Our target is an MmcQ-like protein, with this sequence: MLTEERFCKLALGFPEAVQSGHFDVTDFRVRGKIFATLRPKDGRAVVKLSPDEQRLLMETAAGQFEPIPGSWGQRGWTRVVLDMADEASVRHAMAMGWRSVAPKTLLQAAP

The site is largely helical. One helix presents Arg6, Lys9, Leu10 and Gly13 and leads into a loop bearing Phe14 and Pro15. Alongside lie Arg91, His92, Ala95, Trp98 and Arg99, and a stretch around Leu106 and Gln108 completes the surface.

Our binder is a nanobody, numbered sequentially rather than by an antibody scheme, and it starts as: EVQLVESGGGLVQAGGSLRLSCVASGITVSEYSMAWYRQPPGNERDWVATIILDIIAYADSVKGRFTVSRDNAKNTLYLQMNSLEPEDTATYYCWDNENDIWGQGTLVTVSS

Co-folded model of the target and the binder:
């Protein structure tokens, strides 16, 4: 189980991550590009992934991730099932999303 | 529960090198977002570097001179500081972003 507060903390732990958006939707961006969103009113937590990354997470972290409905889900936008998700799995999902949108000049491999 | 203890600070001449350590307990440094910040005398705390999973990023002012690494067996985060300049003089802190825990800091003084 992951709270909305912890979801925000995890997202803001990535380099240059900033919180922005409208009062009914919070998004988390690096250099202007969204990698995660949260709609507190609905408890809807989403990570931006590629379709391949989405499939991988659904296989390796069963029950924690599901595509959002429609074409957005088909393009890799992935709901985090907060009641079922653990922090380690969400952290890895966010890392995939962050890396996919971060500028190359910001990317470096951990030792 | 979570504790961070920095060490390795001291006086060093410009152009010199220093390695800072941050020993963590209550968390596993390899799985959490960890950062280095520094506070120059009389100034605000500035971001230096972040490490999370396989991602490392640096502030422009230290890029190419500072390197973050970790030793998972010792649960320790390192900051290797090379080509030090007087502007690097500050108290250096490690920070656990996810639990909002700061270490006590270690003072680095770079003399010209």
């Amino acid at each position: 189980m992951l709270t909305e507060e912890r979801f925000c903390k995890l997202a803001l732990g990535f380099p240059e991550a900033v919180q922005s958006g409208h009062f009914d939707v919070t998004d988390f961006r690096v250099r202007g590009k969204i990698f995660a969103t949260l709609r507190p009113k609905d408890g809807r937590a989403v990570v931006k992934l590629s379709p391949d990354e989405q499939r991988l997470l659904m296989e390796t972290a069963a029950g924690q991730f599901e595509p959002i409905p429609g074409s957005w889900g088909q393009r890799g936008w992935t709901r985090v099932v907060l009641d079922m998700a653990d922090e380690a799995s969400v952290r890895h999902a966010m890392a995939m999303g962050w890396r996919s949108v971060a500028p190359k000049t910001l990317l470096q491999a951990a030792p | 529960e979570v504790q961070l203890v920095e060490s390795g600070g001291g006086l060093v001449q410009a152009g010199g090198s220093l390695r800072l350590s941050c020993v963590a307990s209550g968390i596993t440094v390899s799985e959490y977002s960890m950062a280095w910040y520094r506070q120059p005398p009389g100034n605000e705390r500035d971001w230096v570097a972040t490490i999370i999973l396989d991602i490392i990023a640096y502030a422009d002012s230290v890029k190419g001179r500072f390197t973050v690494s970790r030793d998972n067996a010792k649960n320790t985060l390192y900051l290797q500081m090379n080509s030090l300049e007087p502007e690097d003089t500050a108290t250096y802190y490690c920070w656990d972003n996810e639990n909002d825990i700061w270490g006590q800091g270690t003072l680095v003084t770079v003399s010209s």

Its CDR1 meets the target's Gly13 and Arg91, its CDR2 covers the area around Phe14 and Pro15, and its CDR3 lies along the first helix. All the structures and binding changes here are computed, not measured, and each outcome reflects how a structure prediction model rates the interface. We compare each variant with the baseline, the best design up to that point.

## Variant 1: position 58

We begin in CDR2 with serine in place of Tyr58, and predicted affinity increases. The tyrosine has no consistent partner, and the serine only grazes the target's Leu106. Nearby, though, the binder's Trp47 settles against the target's Pro15 and Glu16, and its Ile56 against Gln108. Removing the ring may let these neighbours sit closer. Ser58 joins the baseline.

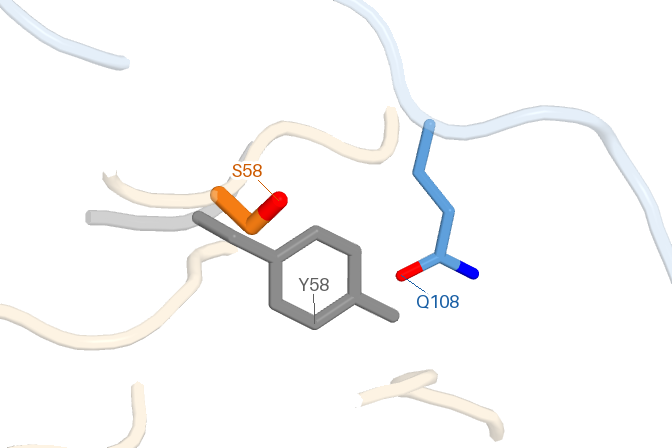
Serine (orange) in place of Tyr58 (gray), with the target's Gln108 (blue). Throughout, dashed lines are the polar contacts of just the one model drawn; some don't hold up in repeat predictions, and the text doesn't count them.

## Variant 2: position 98

With tyrosine in place of Glu98, in CDR3, predicted affinity decreases sharply. The glutamate forms a salt bridge with the target's Arg91, rests on Leu10 and hydrogen-bonds to Arg6 through its backbone. The model cannot place the variant reliably, so we can only infer that the missing charge matters. We keep Glu98.

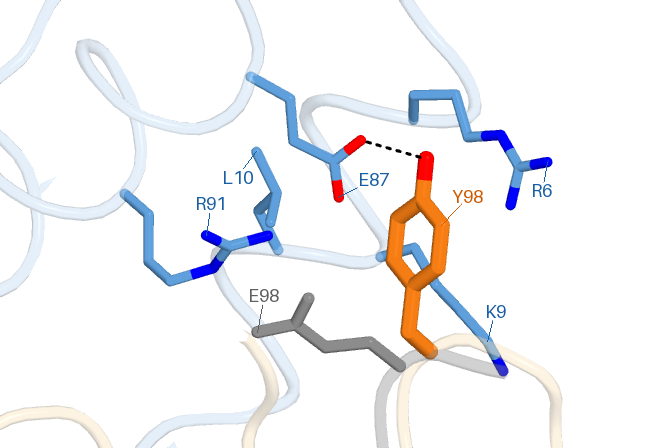
Tyrosine in place of Glu98, with the target's Arg6, Leu10, Glu87 and Arg91.

## Variant 3: position 33

In CDR1, threonine in place of Ser33 decreases predicted affinity. Both residues lie against the target's Gly13, but only serine hydrogen-bonds to its backbone. Among other shifts, the binder's Trp47 leaves the target's Glu16. Threonine still has a hydroxyl, so its extra methyl probably stops that group from lining up. Serine stays.

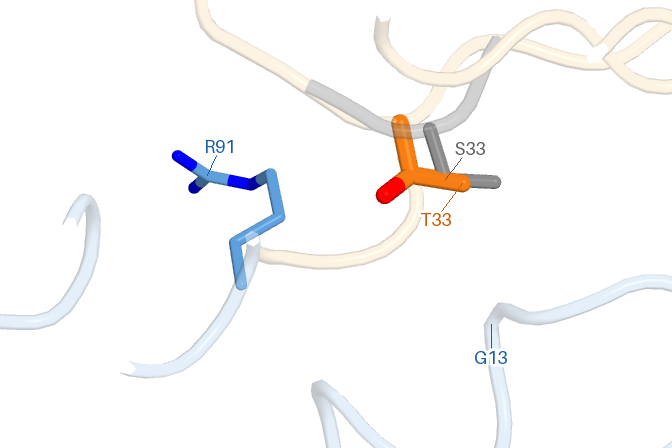
Threonine in place of Ser33, with the target's Gly13 and Arg91.

## Variant 4: position 100

Next comes serine in place of Asp100, in CDR3. Predicted affinity increases. A salt bridge to the target's Lys9 becomes a hydrogen bond to the same residue. Why might that help? A charged group is costly to take out of water, and a small neutral one may engage the lysine more cheaply. We carry Ser100 forward.

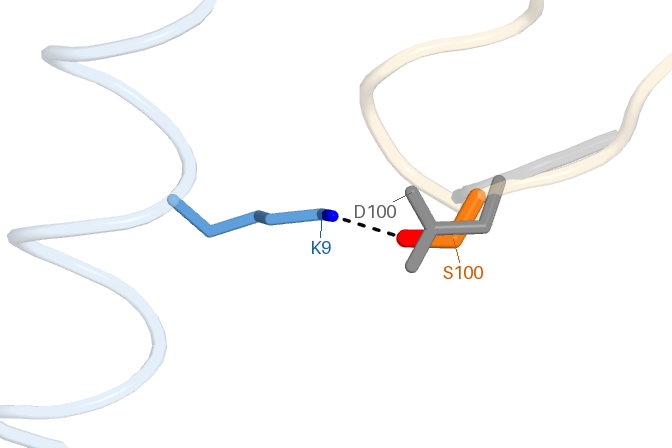
Serine in place of Asp100, with the target's Lys9.

## Variant 5: position 55

Put valine in place of Ile55, in CDR2, and predicted affinity decreases. Both touch a hydrophobic patch formed by the target's Phe14, Pro15, Ala95 and Trp98. Farther away, CDR3 loses contacts with the target's Arg6, Lys9 and Gly13. One carbon shorter, valine may fill the patch less well and shift the binder's seating. Isoleucine remains.

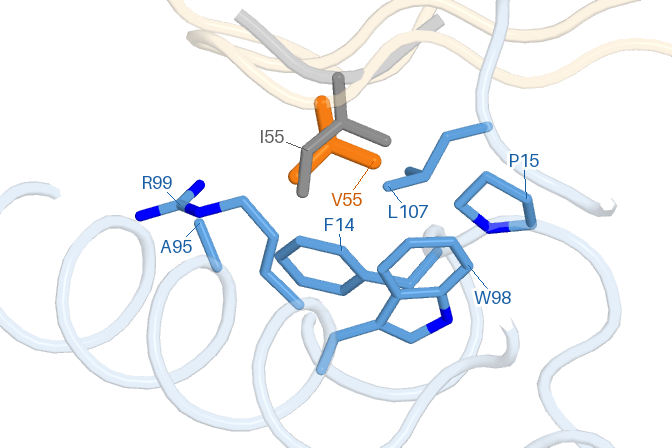
Valine in place of Ile55, with the target's Phe14, Pro15, Ala95 and Trp98.

## Variant 6: position 97

Glutamate in place of Asn97, in CDR3, brings a large decrease in predicted affinity. The asparagine hydrogen-bonds to the backbone of the target's Lys9 and leans on Gly13, while the variant has no trustworthy arrangement. An amide can donate a hydrogen bond to a backbone carbonyl and a carboxylate cannot, which may be the difference. We retain Asn97.

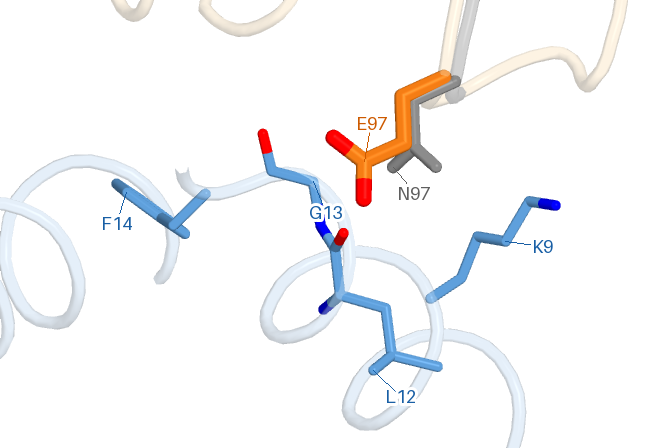
Glutamate in place of Asn97, laid onto the earlier pose, with the target's Lys9, Leu12, Gly13 and Phe14.

## Variant 7: position 32

Now take aspartate in place of Tyr32, in CDR1: predicted affinity increases. The tyrosine lies against the target's Arg91, which the aspartate hardly reaches. Elsewhere, the binder's Trp47 leaves Glu16, and its Glu98 loses both a salt bridge to Arg6 and an unfavorable approach to the target's Glu87. These mixed changes do not explain the gain, though longer-range attraction to Arg91 might. Asp32 joins Ser58 and Ser100 in the baseline.

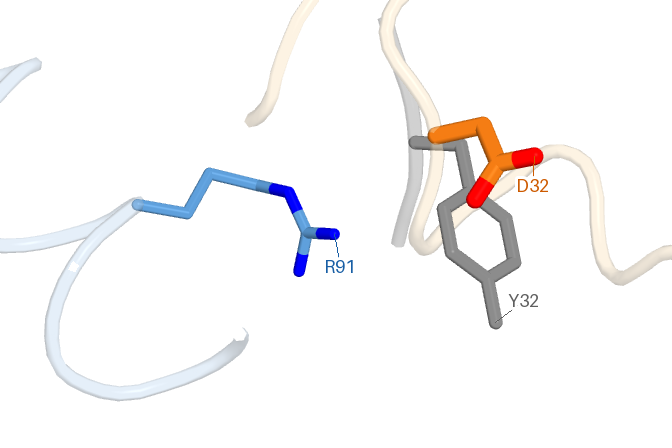
Aspartate in place of Tyr32, with the target's Arg91.

## Variant 8: position 53

With phenylalanine in place of Leu53, in CDR2, predicted affinity decreases steeply. The ring keeps leucine's contacts with the target's Arg91 and His92 and adds Ala95, but the binder's Ile52 comes off Arg91. The added bulk may displace its neighbour, so touching more of the target need not help. Leucine stays.

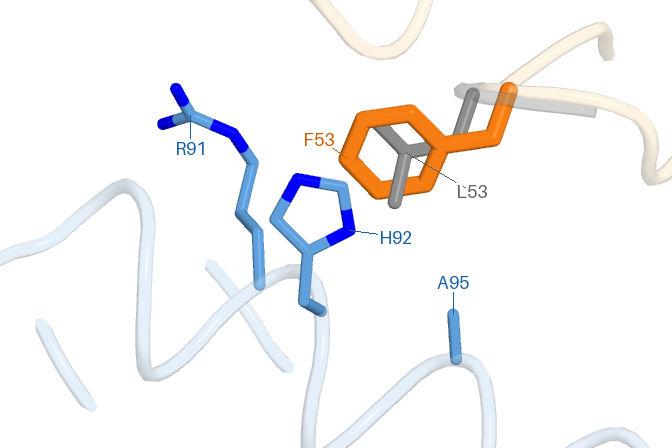
Phenylalanine in place of Leu53, with the target's Arg91, His92 and Ala95.

## Variant 9: position 33

Histidine in place of Ser33 greatly decreases predicted affinity. Serine sits close enough to hydrogen-bond to the backbone of the target's Gly13, and a ring probably cannot fit in that space. The variant's modelled complex is too uncertain to confirm this, and the baseline stands.

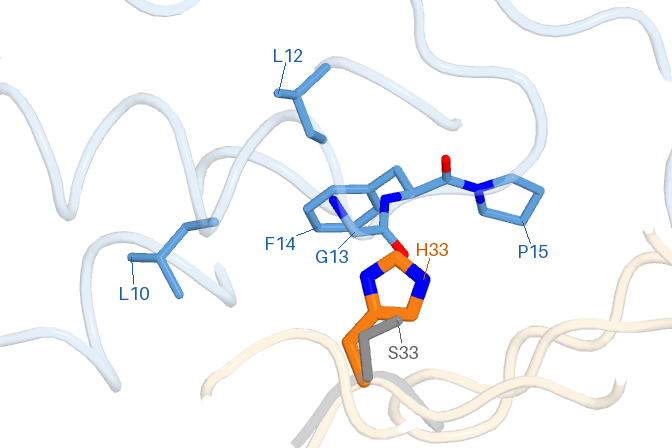
Histidine in place of Ser33, laid onto the earlier pose, with the target's Leu10, Gly13, Phe14 and Pro15.

## Variant 10: position 57

What about serine in place of Ala57, in CDR2? Predicted affinity decreases sharply. Alanine's methyl nestles against the target's Pro15 and Leu106, both nonpolar, and with serine the model finds no convincing placement. A hydroxyl here would plausibly give up water without gaining a partner. We keep alanine.

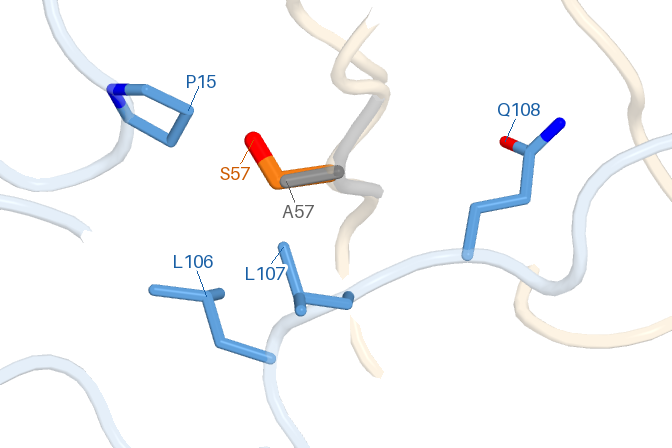
Serine in place of Ala57, laid onto the earlier pose, with the target's Pro15, Leu106, Leu107 and Gln108.

## Variant 11: position 55

For arginine in place of Ile55, the decrease in predicted affinity is large. Isoleucine sits among the target's Phe14, Pro15, Ala95 and Trp98, whereas the variant gives no dependable contacts to inspect. A long, charged side chain presumably suits that greasy patch poorly, especially with the target's Arg99 nearby. The substitution is dropped.

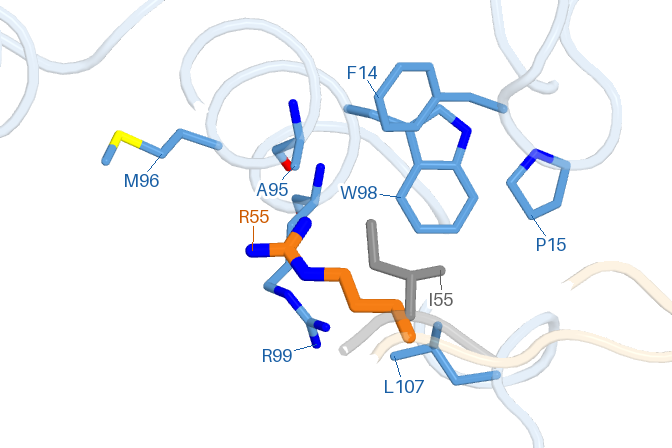
Arginine in place of Ile55, laid onto the earlier pose, with the target's Phe14, Pro15, Ala95, Trp98 and Arg99.

## Variant 12: position 97

We turn to phenylalanine in place of Asn97, and predicted affinity decreases greatly. The model is unsure where this binder sits. Phenylalanine cannot supply asparagine's hydrogen bond to the backbone of the target's Lys9, so a missing donor could account for both this result and the glutamate one. Asn97 remains.

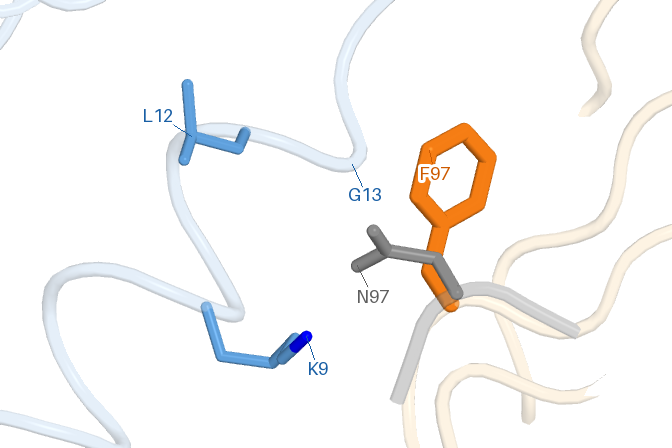
Phenylalanine in place of Asn97, laid onto the earlier pose, with the target's Lys9, Leu12 and Gly13.

## Variant 13: position 33

Isoleucine in place of Ser33 produces a steep decrease in predicted affinity. It touches the target's Phe14 and Arg91 as well as Gly13, but the hydrogen bond is gone. CDR2 also shifts: despite new contacts with the target's Arg99 and Leu106, its Leu53 leaves Arg91 and its Ile55 leaves Phe14 and Pro15. The larger residue seems to lever the binder off the hydrophobic patch. We stay with serine.

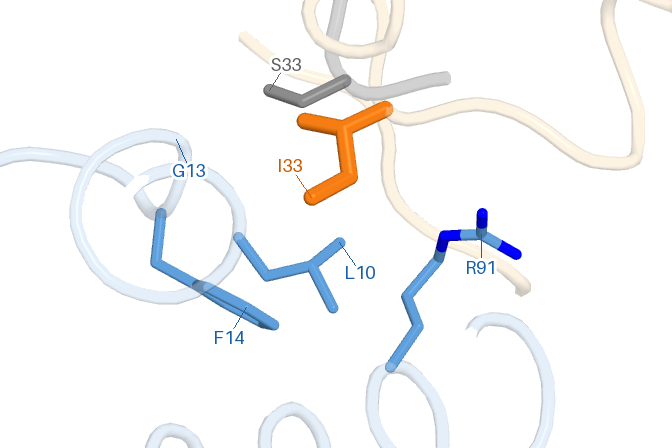
Isoleucine in place of Ser33, with the target's Leu10, Gly13, Phe14 and Arg91.

## Variant 14: position 98

With glutamine in place of Glu98, predicted affinity decreases by a wide margin. Glutamine keeps the backbone hydrogen bond to the target's Arg6 and adds a hydrogen bond to Glu87, but loses the Arg91 salt bridge and the Leu10 contact. The two side chains are nearly the same size, so this points to charge more clearly than tyrosine does. Glutamate stays.

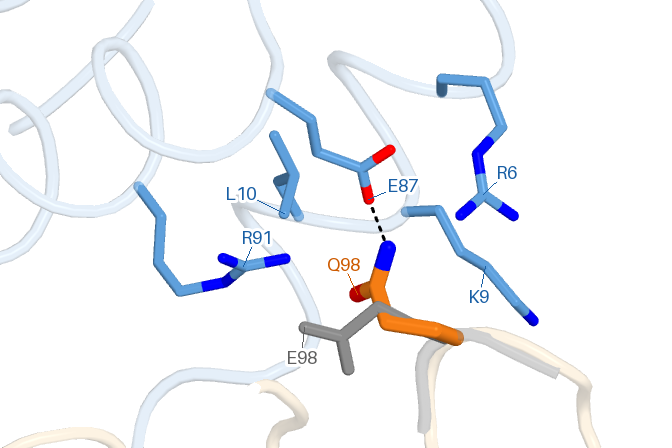
Glutamine in place of Glu98, with the target's Arg6, Leu10, Glu87 and Arg91.

## Variant 15: position 58

Valine in place of Ser58 leaves predicted affinity essentially unchanged. Each just brushes the target's Leu106 and Gln108. That suggests the earlier gain here comes from shedding tyrosine's bulk, with little owed to serine's hydroxyl. The baseline keeps Ser58.

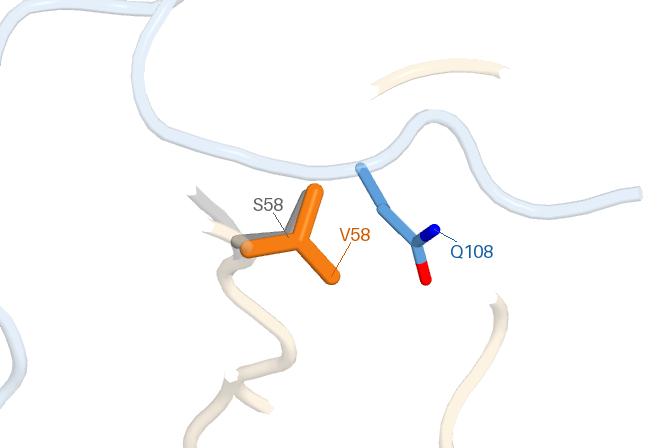
Valine in place of Ser58, with the target's Gln108.

## Variant 16: position 100

Consider tyrosine in place of Ser100. Predicted affinity decreases sharply. The ring lies against the target's Lys9 without serine's hydrogen bond. Meanwhile, the binder's Glu98 leaves the target's Leu10, gaining a salt bridge to Arg6 but nearing the like-charged Glu87. Bulk here appears to disturb CDR3, and we retain serine.

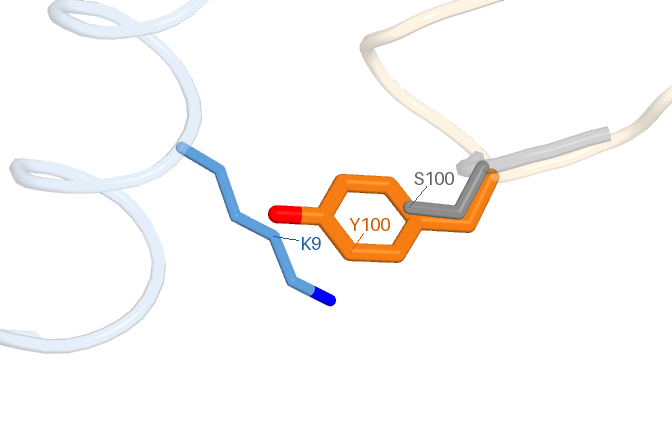
Tyrosine in place of Ser100, with the target's Lys9.

## Variant 17: position 97

Glutamate in place of Asn97 returns, now on a baseline containing Asp32, and predicted affinity again decreases greatly. Where asparagine holds the backbone of the target's Lys9 and touches Gly13, glutamate yields no reliable complex. The preference for Asn97 holds in both backgrounds, and it stays.

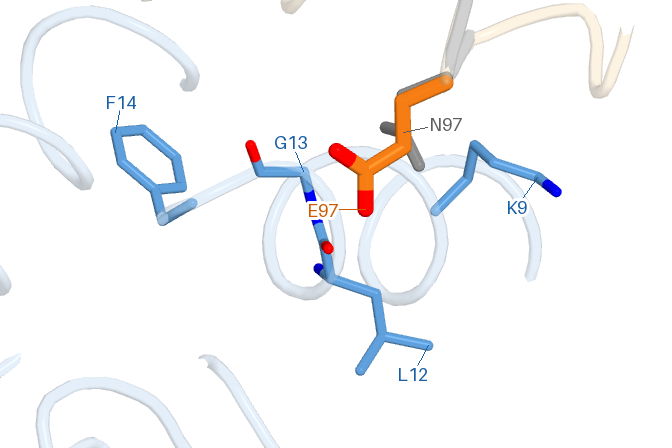
Glutamate in place of Asn97, laid onto the earlier pose, with the target's Lys9, Leu12, Gly13 and Phe14.

## Variant 18: position 100

Asparagine in place of Ser100 decreases predicted affinity. Although polar, it only skims the target's Lys9, and the hydrogen bond disappears. Together with aspartate and tyrosine, this suggests that reach and geometry matter here as well as polarity. Ser100 remains.

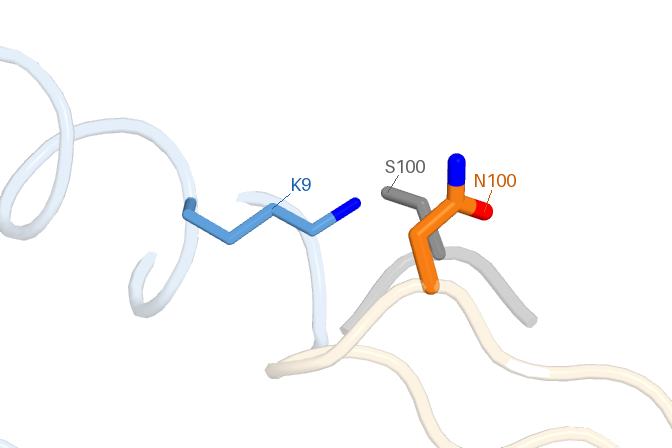
Asparagine in place of Ser100, with the target's Lys9.

## Variant 19: position 55

With leucine in place of Ile55, we see predicted affinity decrease. Leucine still meets the target's Phe14, Ala95 and Trp98, but misses Pro15. The two residues are isomers, so the position of the branch is the likely cause. We keep isoleucine.

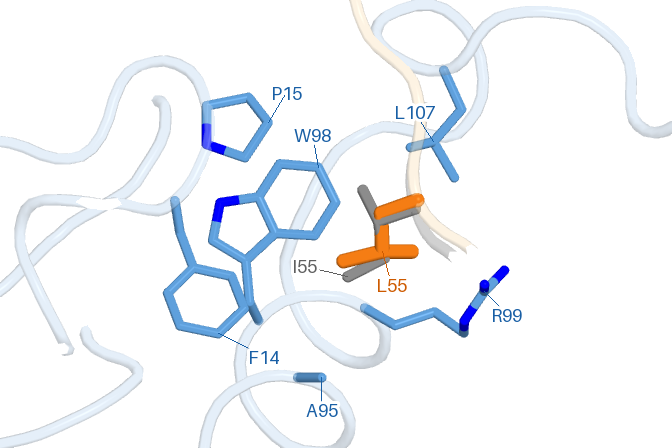
Leucine in place of Ile55, with the target's Phe14, Pro15, Ala95 and Trp98.

## What this target wants

The best design has aspartate in place of Tyr32, serine in place of Tyr58 and serine in place of Asp100. Its interface is modelled with confidence, and its predicted affinity is far above that of the starting design.

Here is its sequence: EVQLVESGGGLVQAGGSLRLSCVASGITVSEDSMAWYRQPPGNERDWVATIILDIIASADSVKGRFTVSRDNAKNTLYLQMNSLEPEDTATYYCWDNENSIWGQGTLVTVSS

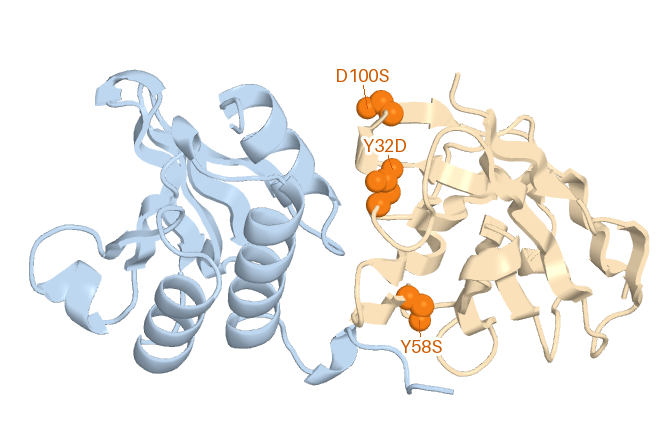
The whole final complex, with the target pale blue, the binder pale orange and the side chains that differ from the start as orange spheres.

So what do the predictions favor? First, closely fitted nonpolar side chains in CDR2. The binder's Ile55 suits the patch formed by the target's Phe14, Pro15, Ala95 and Trp98, its Ala57 suits Pro15 and Leu106, and its Leu53 suits Arg91 and His92. Shortening, rebranching or charging position 55 lowers predicted affinity, as does a hydroxyl at 57 or an aromatic ring at 53.

Second, they favor specific polar anchors. The binder's Ser33 and Asn97 offer compact hydrogen-bonding groups to the target's backbone at Gly13 and Lys9, and its Glu98 offers a negative charge to Arg91. The changes to avoid are enlarging 33, removing the amide at 97 and neutralizing 98.

Finally, the predicted gains come from smaller side chains right beside these key residues. The predictions favor aspartate at binder position 32, near the target's Arg91, a small residue such as serine or valine at 58, and serine at 100, hydrogen-bonded to the target's Lys9. At all three, they argue against a bulky tyrosine.